# An antibody Fv against a bacterial VapC toxin

The site on this bacterial VapC family toxin, from a type II toxin-antitoxin system, posed a mixed chemical problem. Its helices offered aromatic and aliphatic side chains interspersed with charged ones, while its loops exposed glycine, alanine and bare backbone. A binder had to cover the nonpolar patches without leaving the neighbouring polar groups short of partners.

Target sequence: MSAYLDTHVALWLYAGETERISKRAATLINRESMLASPIVLLELEYLREVGRVAATPQTVIAELKRRVGLAIQNRSLEAIAEQALDLDWTRDVFDRLIVAQAALDGAALVTTDRTIRKHYPKAVW

Starting antibody Fv: VH: EVQLVQSGGGLVKPGGSLRLSCAASGINLGLNYMSWVRQAPGKGLEWVSVIYDPRAIHYADSVKGRFTISRDNSKNTLYLQMNSLRAEDTAVYYCARILLTDELYLYFAYWGQGTLVTVSS VL: DIQMTQSPSSLSASVGDRVTITCRASQSIDSALNWYQQKPGKAPKLLIYAADNLQSGVPSRFSGSGSETEFTLTISSLHPDDFATYYCQQTFYANQFTFGQGTKVEIK

Here is the predicted structure of the unmutated complex.
């Protein structure tokens, strides 16, 4: 079974803060094939452009591929957008599309975000 | 428990060079955000440099082009190579480990004990 | 660059007093504000991170508040051990970190 990372968890893993990851999330990360939506790349670049993150998206993804086997999962953008239409509990376009892709695959999403955890049944933390 | 133990300070003439070391235990430096901060005698704290990874390094304008932050993973040690030293570089230099909050706010959680660098004729 | 201004630059207070230190940013920094304590001859020690989070092992008499441009460190009841200089720091951008000039707290 595969699981998705959101952008914040990806950055936490990248920064090496492994002791703050929950037992449940750590078990999933160690057991499953780890995936990210292509939208995570865009969110990482947005964070870099506004000055919140220094590393490039390519650097972050390459390092996480090495550490946890992370892969970018491609799906039809039209299918993701259609899945996202019902996710009216968030106005954050990045979150909405990231959750939509996990939902399209029926996959877990590793996230600390309290709103996502409240509304997405397969959110893990 | 994270420990940062510093060495490499001393007296140096203007125009000279010095390399500061910050040896870590309890973490792998190659996986962690690290910074140098300095404090001139009787003055406040001034950020010097940060390394997120080898491709994401930044410097304060006052040291850019003269100082180089790096690390040696085999020795789990952070370095600050200081070249073309000036009197105004006289300070206690601290290394620090940067952590993130859930909302990606950065903070300097652990600090080395400090190393004095004196630049004087 | 984001400038951080602390006030007061120094203060004298008695044991048991409530002490308040203010830090103002030259632009909004959301909650990217940390507080440090430094005693003479020692490294800075983290007290508060991201405006209002108390670092593990720091006494509960310390608290932080504020957001955007104005932030406050409060010591609810001053102890003799709290004689020190206090610094705020912004970390809003990943490529620049600015400290306030410091506030020296002296025991009256």
């Amino acid at each position: 079974m595969s699981a998705y990372l959101d952008t914040h968890v990806a950055l936490w893993l990248y920064a090496g803060e492994t002791e703050r990851i929950s037992k449940r999330a750590a078990t999933l990360i160690n057991r499953e094939s780890m995936l990210a939506s292509p939208i995570v790349l865009l969110e990482l670049e947005y964070l870099r452009e506004v000055g919140r993150v220094a590393a490039t998206p390519q650097t972050v993804i390459a390092e996480l591929k090495r550490r946890v086997g992370l892969a970018i999962q491609n799906r039809s953008l039209e299918a993701i957008a259609e899945q996202a239409l019902d996710l009216d509990w968030t106005r954050d376009v990045f979150d909405r599309l990231i959750v939509a892709q996990a939902a399209l695959d029926g996959a877990a999403l590793v996230t600390t975000d309290r709103t996502i955890r409240k509304h997405y049944p397969k959110a893990v933390w | 428990e994270v420990q940062l133990v510093q060495s490499g300070g001393g007296l140096v003439k203007p125009g000279g060079s010095l390399r500061l070391s910050c040896a870590a235990s309890g973490i792998n430096l190659g996986l962690n955000y690290m910074s140098w901060v300095r404090q001139a005698p009787g003055k406040g704290l001034e950020w010097v440099s940060v390394i997120y990874d080898p491709r994401a390094i930044h410097y304060a304008d006052s040291v850019k082009g003269r100082f180089t932050i790096s690390r040696d993973n085999s020795k789990n040690t952070l370095y600050l190579q200081m070249n073309s030293l000036r009197a105004e570089d006289t300070a206690v230099y601290y290394c620090a480990r940067i952590l993130l909050t859930d909302e990606l706010y950065l903070y300097f959680a652990y600090w080395g004990q400090g190393t004095l660098v004196t630049v004087s004729s | 660059d984001i400038q951080m201004t602390q006030s007061p630059s120094s203060l004298s207070a008695s044991v048991g007093d409530r002490v308040t230190i203010t830090c103002r940013a030259s632009q909004s920094i959301d909650s990217a504000l940390n507080w440090y304590q430094q005693k003479p001859g020692k490294a800075p020690k983290l007290l508060i991170y991201a405006a209002d989070n108390l670092q593990s092992g720091v006494p509960s008499r310390f608290s932080g508040s504020g957001s955007e441009t104005e932030f406050t460190l409060t010591i609810s009841s001053l102890h003799p051990d709290d004689f020190a200089t206090y610094y705020c720091q912004q970390t809003f951008y990943a490529n620049q970190f600015t400290f306030g000039q410091g506030t020296k707290v002296e025991i009256k």

Residues are numbered sequentially along each chain, without a standard antibody scheme. All structures and binding effects here are model predictions, and none was measured in an experiment.

The starting heavy-chain CDR-H3 lay against target H8, L11, W12, E17, R20 and R52. CDR-H1 and CDR-H2 covered target Y14 to G16, A54 and R67, and light-chain CDR-L3 met the target loop around G51. This design was the first running best.

## 1. Heavy-chain D102L

Heavy-chain D102 touched target W12 and made a backbone hydrogen bond to target H8. The prediction for D102L placed it below the running best.

Leucine reached target W12, T112 and W125 but lost the H8 bond. Light-chain F92 gained contact with target R52, while heavy-chain Y105 lost it and heavy-chain L100 lost its bond to target R20. Replacing a charge with a hydrophobic group may have shifted CDR-H3 at the expense of its polar anchors.

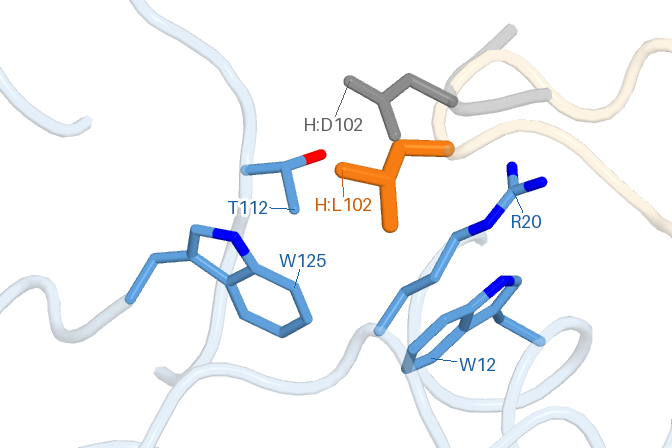
Heavy-chain D102L is shown with the old side chain in gray, the new one in orange, and target W12, R20, T112 and W125 in blue. Dashes in these pictures mark polar contacts in a single prediction; a bond that most other predictions lack is treated as absent in the text.

## 2. Heavy-chain D53E and D102A

Heavy-chain D53 lay against target Y14 and hydrogen-bonded to it, and heavy-chain D102 met target H8 and W12. The variant carrying D53E and D102A behaved in the model as a severely compromised binder.

It could not be placed reliably on the target. Glutamate's extra carbon may have spoiled the Y14 bond, or CDR-H3 may have needed its aspartate, but the two effects could not be separated.

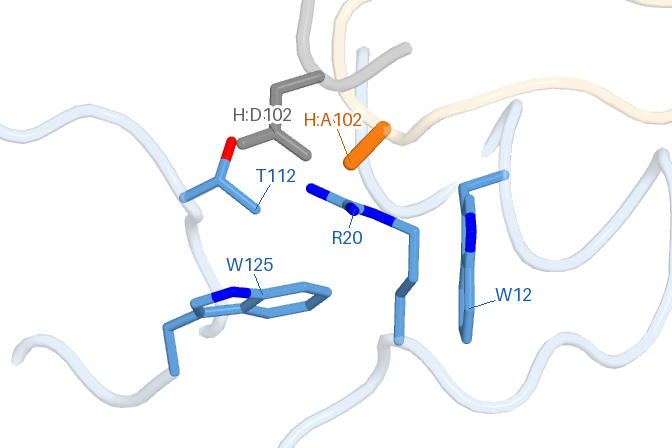
Heavy-chain D102A is shown with target W12, R20, T112 and W125.

## 3. Heavy-chain L104T

Heavy-chain L104 rested against target H8 and L11, with a backbone hydrogen bond to target R52. For L104T, the computed verdict on binding was neutral.

Threonine exchanged those contacts for one with target L47. Heavy-chain L100 gained a backbone bond to target W12 and drew away from E17. The position apparently tolerated a smaller side chain, perhaps because gains offset losses. The running best kept its leucine.

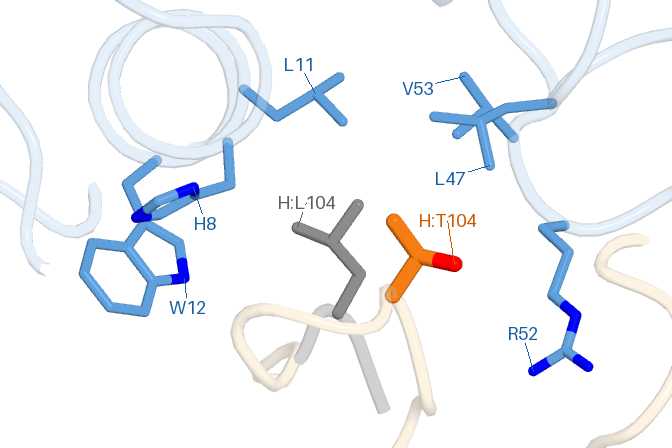
Heavy-chain L104T is shown with target H8, L11, W12, L47, R52 and V53.

## 4. Heavy-chain T101S and E103S

Both old residues bonded through backbone, heavy-chain T101 to target W12 and heavy-chain E103 to target R52. With T101S and E103S, the antibody was expected to bind more strongly.

S103 preserved the R52 bond, while S101 only grazed target W12 and R20. Heavy-chain L100 picked up target L11 and lost its side-chain contact with E17, and heavy-chain D102 left target W12. Smaller side chains may have let the loop settle more comfortably, though neither swap could be credited alone. This variant became the running best.

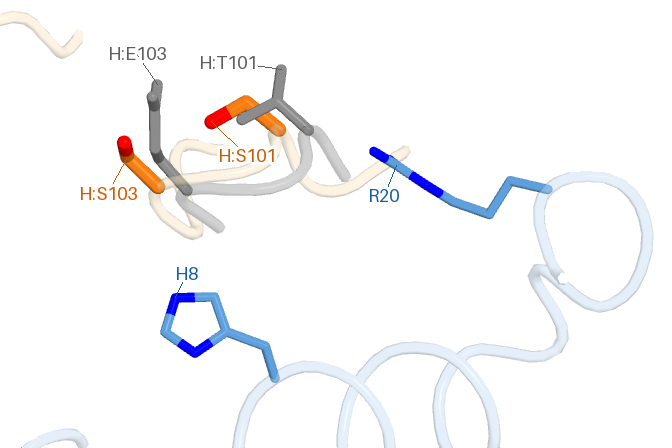
Heavy-chain E103S and T101S are shown with target H8 and R20.

## 5. Heavy-chain D53S and S101F

Heavy-chain D53 was bonded to target Y14, and heavy-chain S101 sat at the fringe of target W12 and R20. When D53S and S101F were combined, predicted binding worsened sharply.

No dependable arrangement of the complex emerged. Serine might have fallen short of Y14, and phenylalanine might have crowded CDR-H3. Both variants altering D53 had now fared badly, but each carried a second swap.

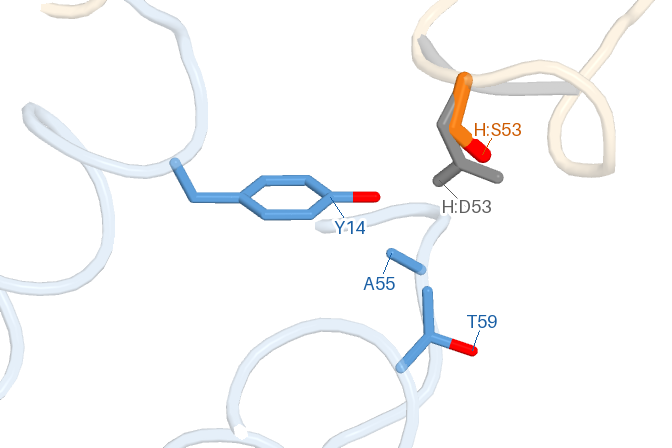
Heavy-chain D53S, with the variant laid onto the earlier design's pose, is shown with target Y14, A55 and T59.

## 6. Heavy-chain A56V and I57T

Heavy-chain A56 touched target A54, whereas heavy-chain I57 had no persistent partner on the target. The model's call for A56V with I57T was that binding went down.

Valine still met A54, and threonine remained out of contact. Light-chain A94 also reached target A54, while heavy-chain L31 gained target E63 and lost its backbone bond to G16. The swaps may have nudged the antibody's seating, although the contacts did not clearly explain the decline.

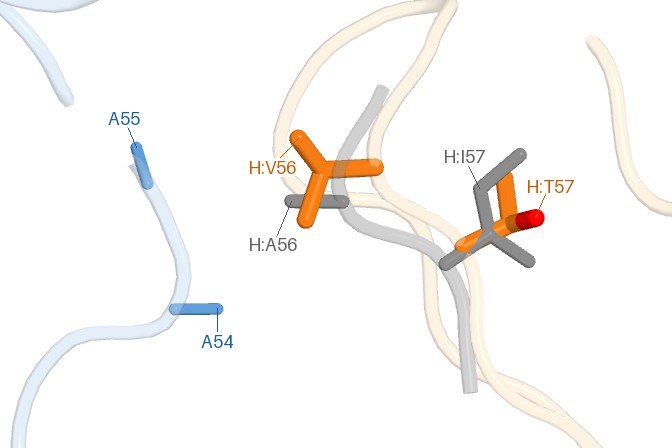
Heavy-chain A56V and I57T are shown with target A54 and A55.

## 7. Heavy-chain N32Q and Y33F

Heavy-chain N32 brushed target A15 and G16, and heavy-chain Y33 covered target Y14 and A15. The prediction put N32Q with Y33F level with the running best.

Glutamine lay against target G16 and hydrogen-bonded to its backbone, and light-chain A94 gained target A54. Phenylalanine kept both of tyrosine's contacts, suggesting that the ring mattered more than the hydroxyl. Neither swap was carried forward.

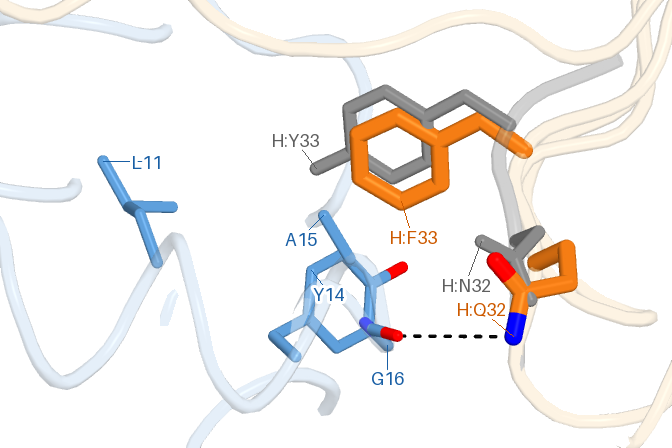
Heavy-chain Y33F and N32Q are shown with target L11, Y14, A15 and G16.

## 8. Light-chain F92Q and A94D

Light-chain F92 skimmed target G51 and R52. Light-chain A94 touched target V53 and shared a backbone-to-backbone hydrogen bond with G51. The variant with F92Q and A94D was modelled as a much poorer binder.

Its position on the target was uncertain. A carboxylate beside the nonpolar V53 would plausibly be costly to bury, and losing the aromatic ring could also have unsettled CDR-L3.

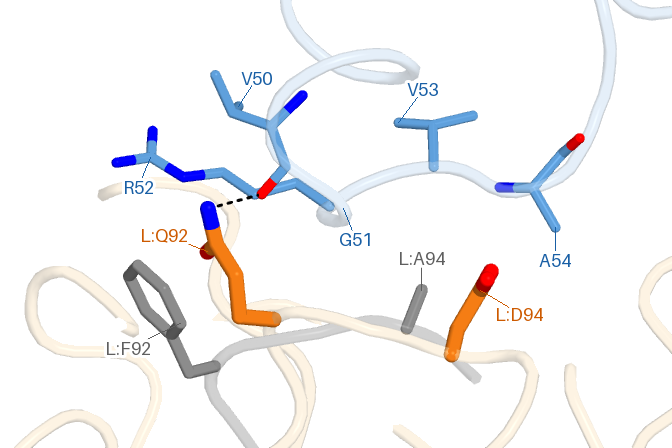
Light-chain A94D and F92Q are shown with target V50, G51, R52, V53 and A54.

## 9. Heavy-chain Y52I

Heavy-chain Y52 lay against target A54. For Y52I, the computed verdict was strongly unfavorable.

The model found no convincing way to seat this variant. Here a single swap was responsible, so hydrophobic character alone was apparently insufficient. A flat ring probably covered the alanine, or supported CDR-H2, in a way that branched isoleucine could not.

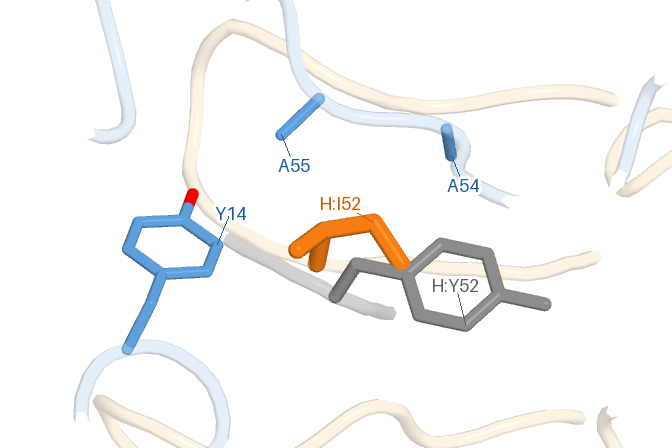
Heavy-chain Y52I is shown with target Y14, A54 and A55.

## 10. Light-chain Y93R

The ring of light-chain Y93 rested on target G51. After Y93R, the antibody was expected to bind less strongly.

Arginine hydrogen-bonded to the backbone of target V50, and light-chain A94 gained target A54, but the G51 contact disappeared. Glycine leaves a flat stretch of backbone exposed, which a ring probably covered better than a flexible, charged chain.

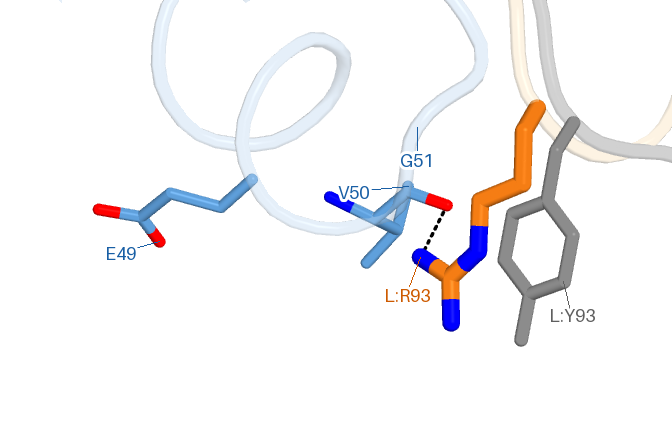
Light-chain Y93R is shown with target E49, V50 and G51.

## 11. Heavy-chain L31I and H58F

Heavy-chain L31 touched target R67 and made a backbone bond with G16, while heavy-chain H58 only just reached target A54. With L31I and H58F together, predicted binding improved.

Isoleucine lay against G16 and R67 without the backbone bond, and heavy-chain N32 now hydrogen-bonded to the backbone of target A15 and G16. Phenylalanine settled onto A54. Better nonpolar coverage, a better-placed asparagine, or both could account for the gain. This variant became the running best.

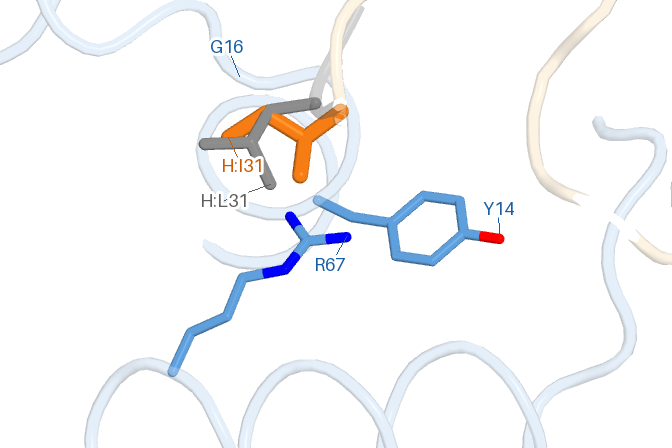
Heavy-chain L31I is shown with target Y14, G16 and R67.

## 12. Heavy-chain I31L and N32T

Heavy-chain I31 contacted target G16 and R67, and heavy-chain N32 bonded to the backbone of target A15 and G16. The model's call for I31L with N32T was a drop in binding.

The restored leucine recovered its G16 backbone bond and kept R67, and heavy-chain A56 regained target A54. Threonine, however, made only glancing contact with A15 and G16. Losing the amide's bonds was a plausible cost, though the reversion at position 31 may have contributed.

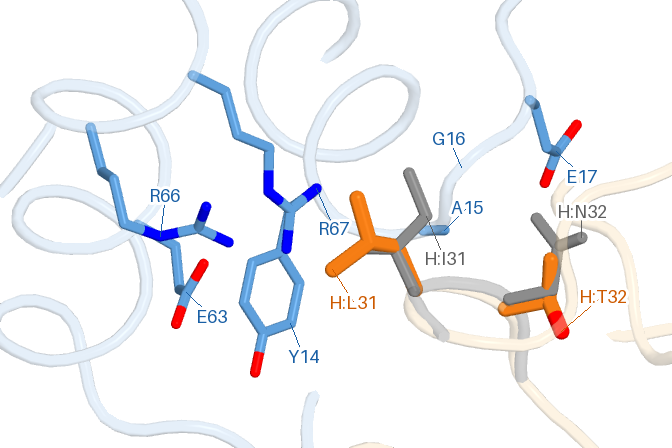
Heavy-chain I31L and N32T are shown with target Y14, A15, G16, E17, E63, R66 and R67.

## 13. Heavy-chain R55T

Heavy-chain R55 had no lasting contact with the target. The prediction ranked R55T above the running best.

Threonine came just within reach of target T59, and heavy-chain A56 closed onto target A54. These small changes explained little, although removing a long, unpartnered cation may have let CDR-H2 sit closer. This variant became the running best.

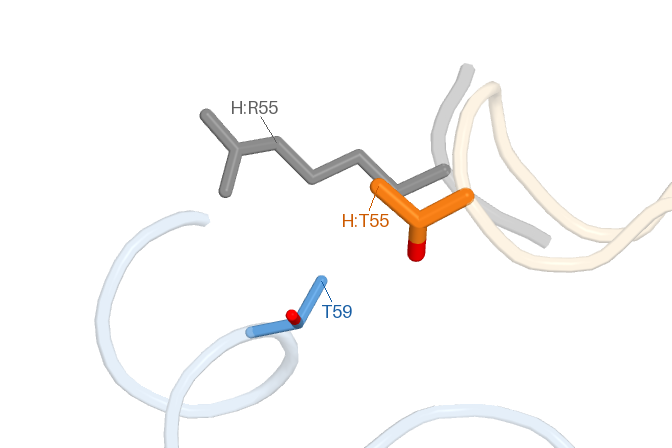
Heavy-chain R55T is shown with target T59.

## 14. Heavy-chain L104Y and light-chain A94W

Heavy-chain L104 met target H8, L11 and R52, and light-chain A94 held its backbone bond to target G51. The variant with L104Y and A94W behaved computationally as a greatly weakened binder.

Tyrosine touched target H8, L11 and L47 and bonded to the H8 backbone, but lost the R52 bond. Tryptophan kept G51, bonded to the R52 backbone and spread over R52 to A54. Heavy-chain I31 gained a bond to target G16 and heavy-chain D102 regained target W12, while heavy-chain N32 lost its bonds. Despite the added contacts, the bulky rings may have forced a strained fit.

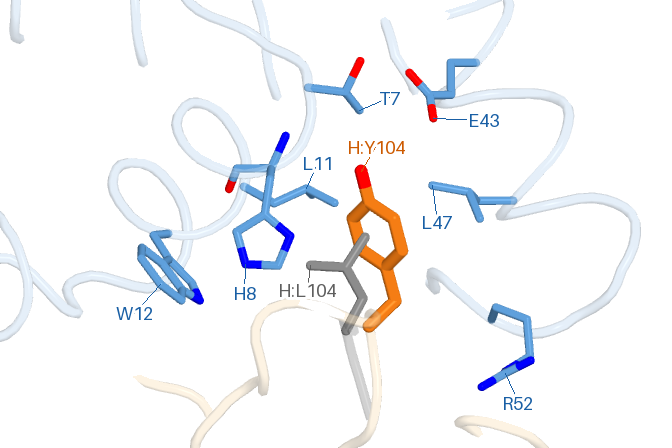
Heavy-chain L104Y is shown with target T7, H8, L11, W12, E43, L47 and R52.

## What this target wants from a binder

The best design overall was variant 13, predicted to bind far better than the start, with a confidently modelled interface. It carried heavy-chain L31I, R55T, H58F, T101S and E103S, and an unchanged light chain.

Final sequence: VH: EVQLVQSGGGLVKPGGSLRLSCAASGINLGINYMSWVRQAPGKGLEWVSVIYDPTAIFYADSVKGRFTISRDNSKNTLYLQMNSLRAEDTAVYYCARILLSDSLYLYFAYWGQGTLVTVSS VL: DIQMTQSPSSLSASVGDRVTITCRASQSIDSALNWYQQKPGKAPKLLIYAADNLQSGVPSRFSGSGSETEFTLTISSLHPDDFATYYCQQTFYANQFTFGQGTKVEIK

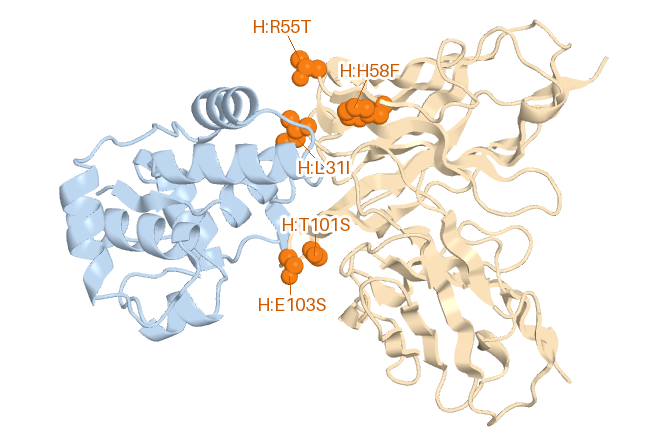
The whole final complex is shown with the target in pale blue, the binder in pale orange, and side chains that differ from the start as orange spheres.

The predictions favored rings over the target's smallest residues: heavy-chain Y52 and F58 at A54, a ring at heavy-chain 33 by Y14 and A15, and light-chain Y93 at G51. Heavy-chain I31 covered target G16 and R67, with an amide at heavy-chain 32 bonding to the exposed backbone. Heavy-chain D53 partnered target Y14, though it was never tested alone.

In CDR-H3, the favored design placed heavy-chain L100 and L104 against the target's H8, L11 and W12 patch, with serines at 101 and 103 and backbone bonds to target R52. Its charges were paired, heavy-chain D102 with target R20 and heavy-chain R97 with target E19. It also kept side chains small at heavy-chain 55 and 56 and light-chain 94.

The predictions argued against replacing the tyrosines at heavy-chain 52 and light-chain 93 with non-aromatic residues, or heavy-chain D102 with leucine. More tentatively, since those swaps came in pairs, they discouraged charge or bulk at light-chain 94 and large rings at heavy-chain 101 and 104.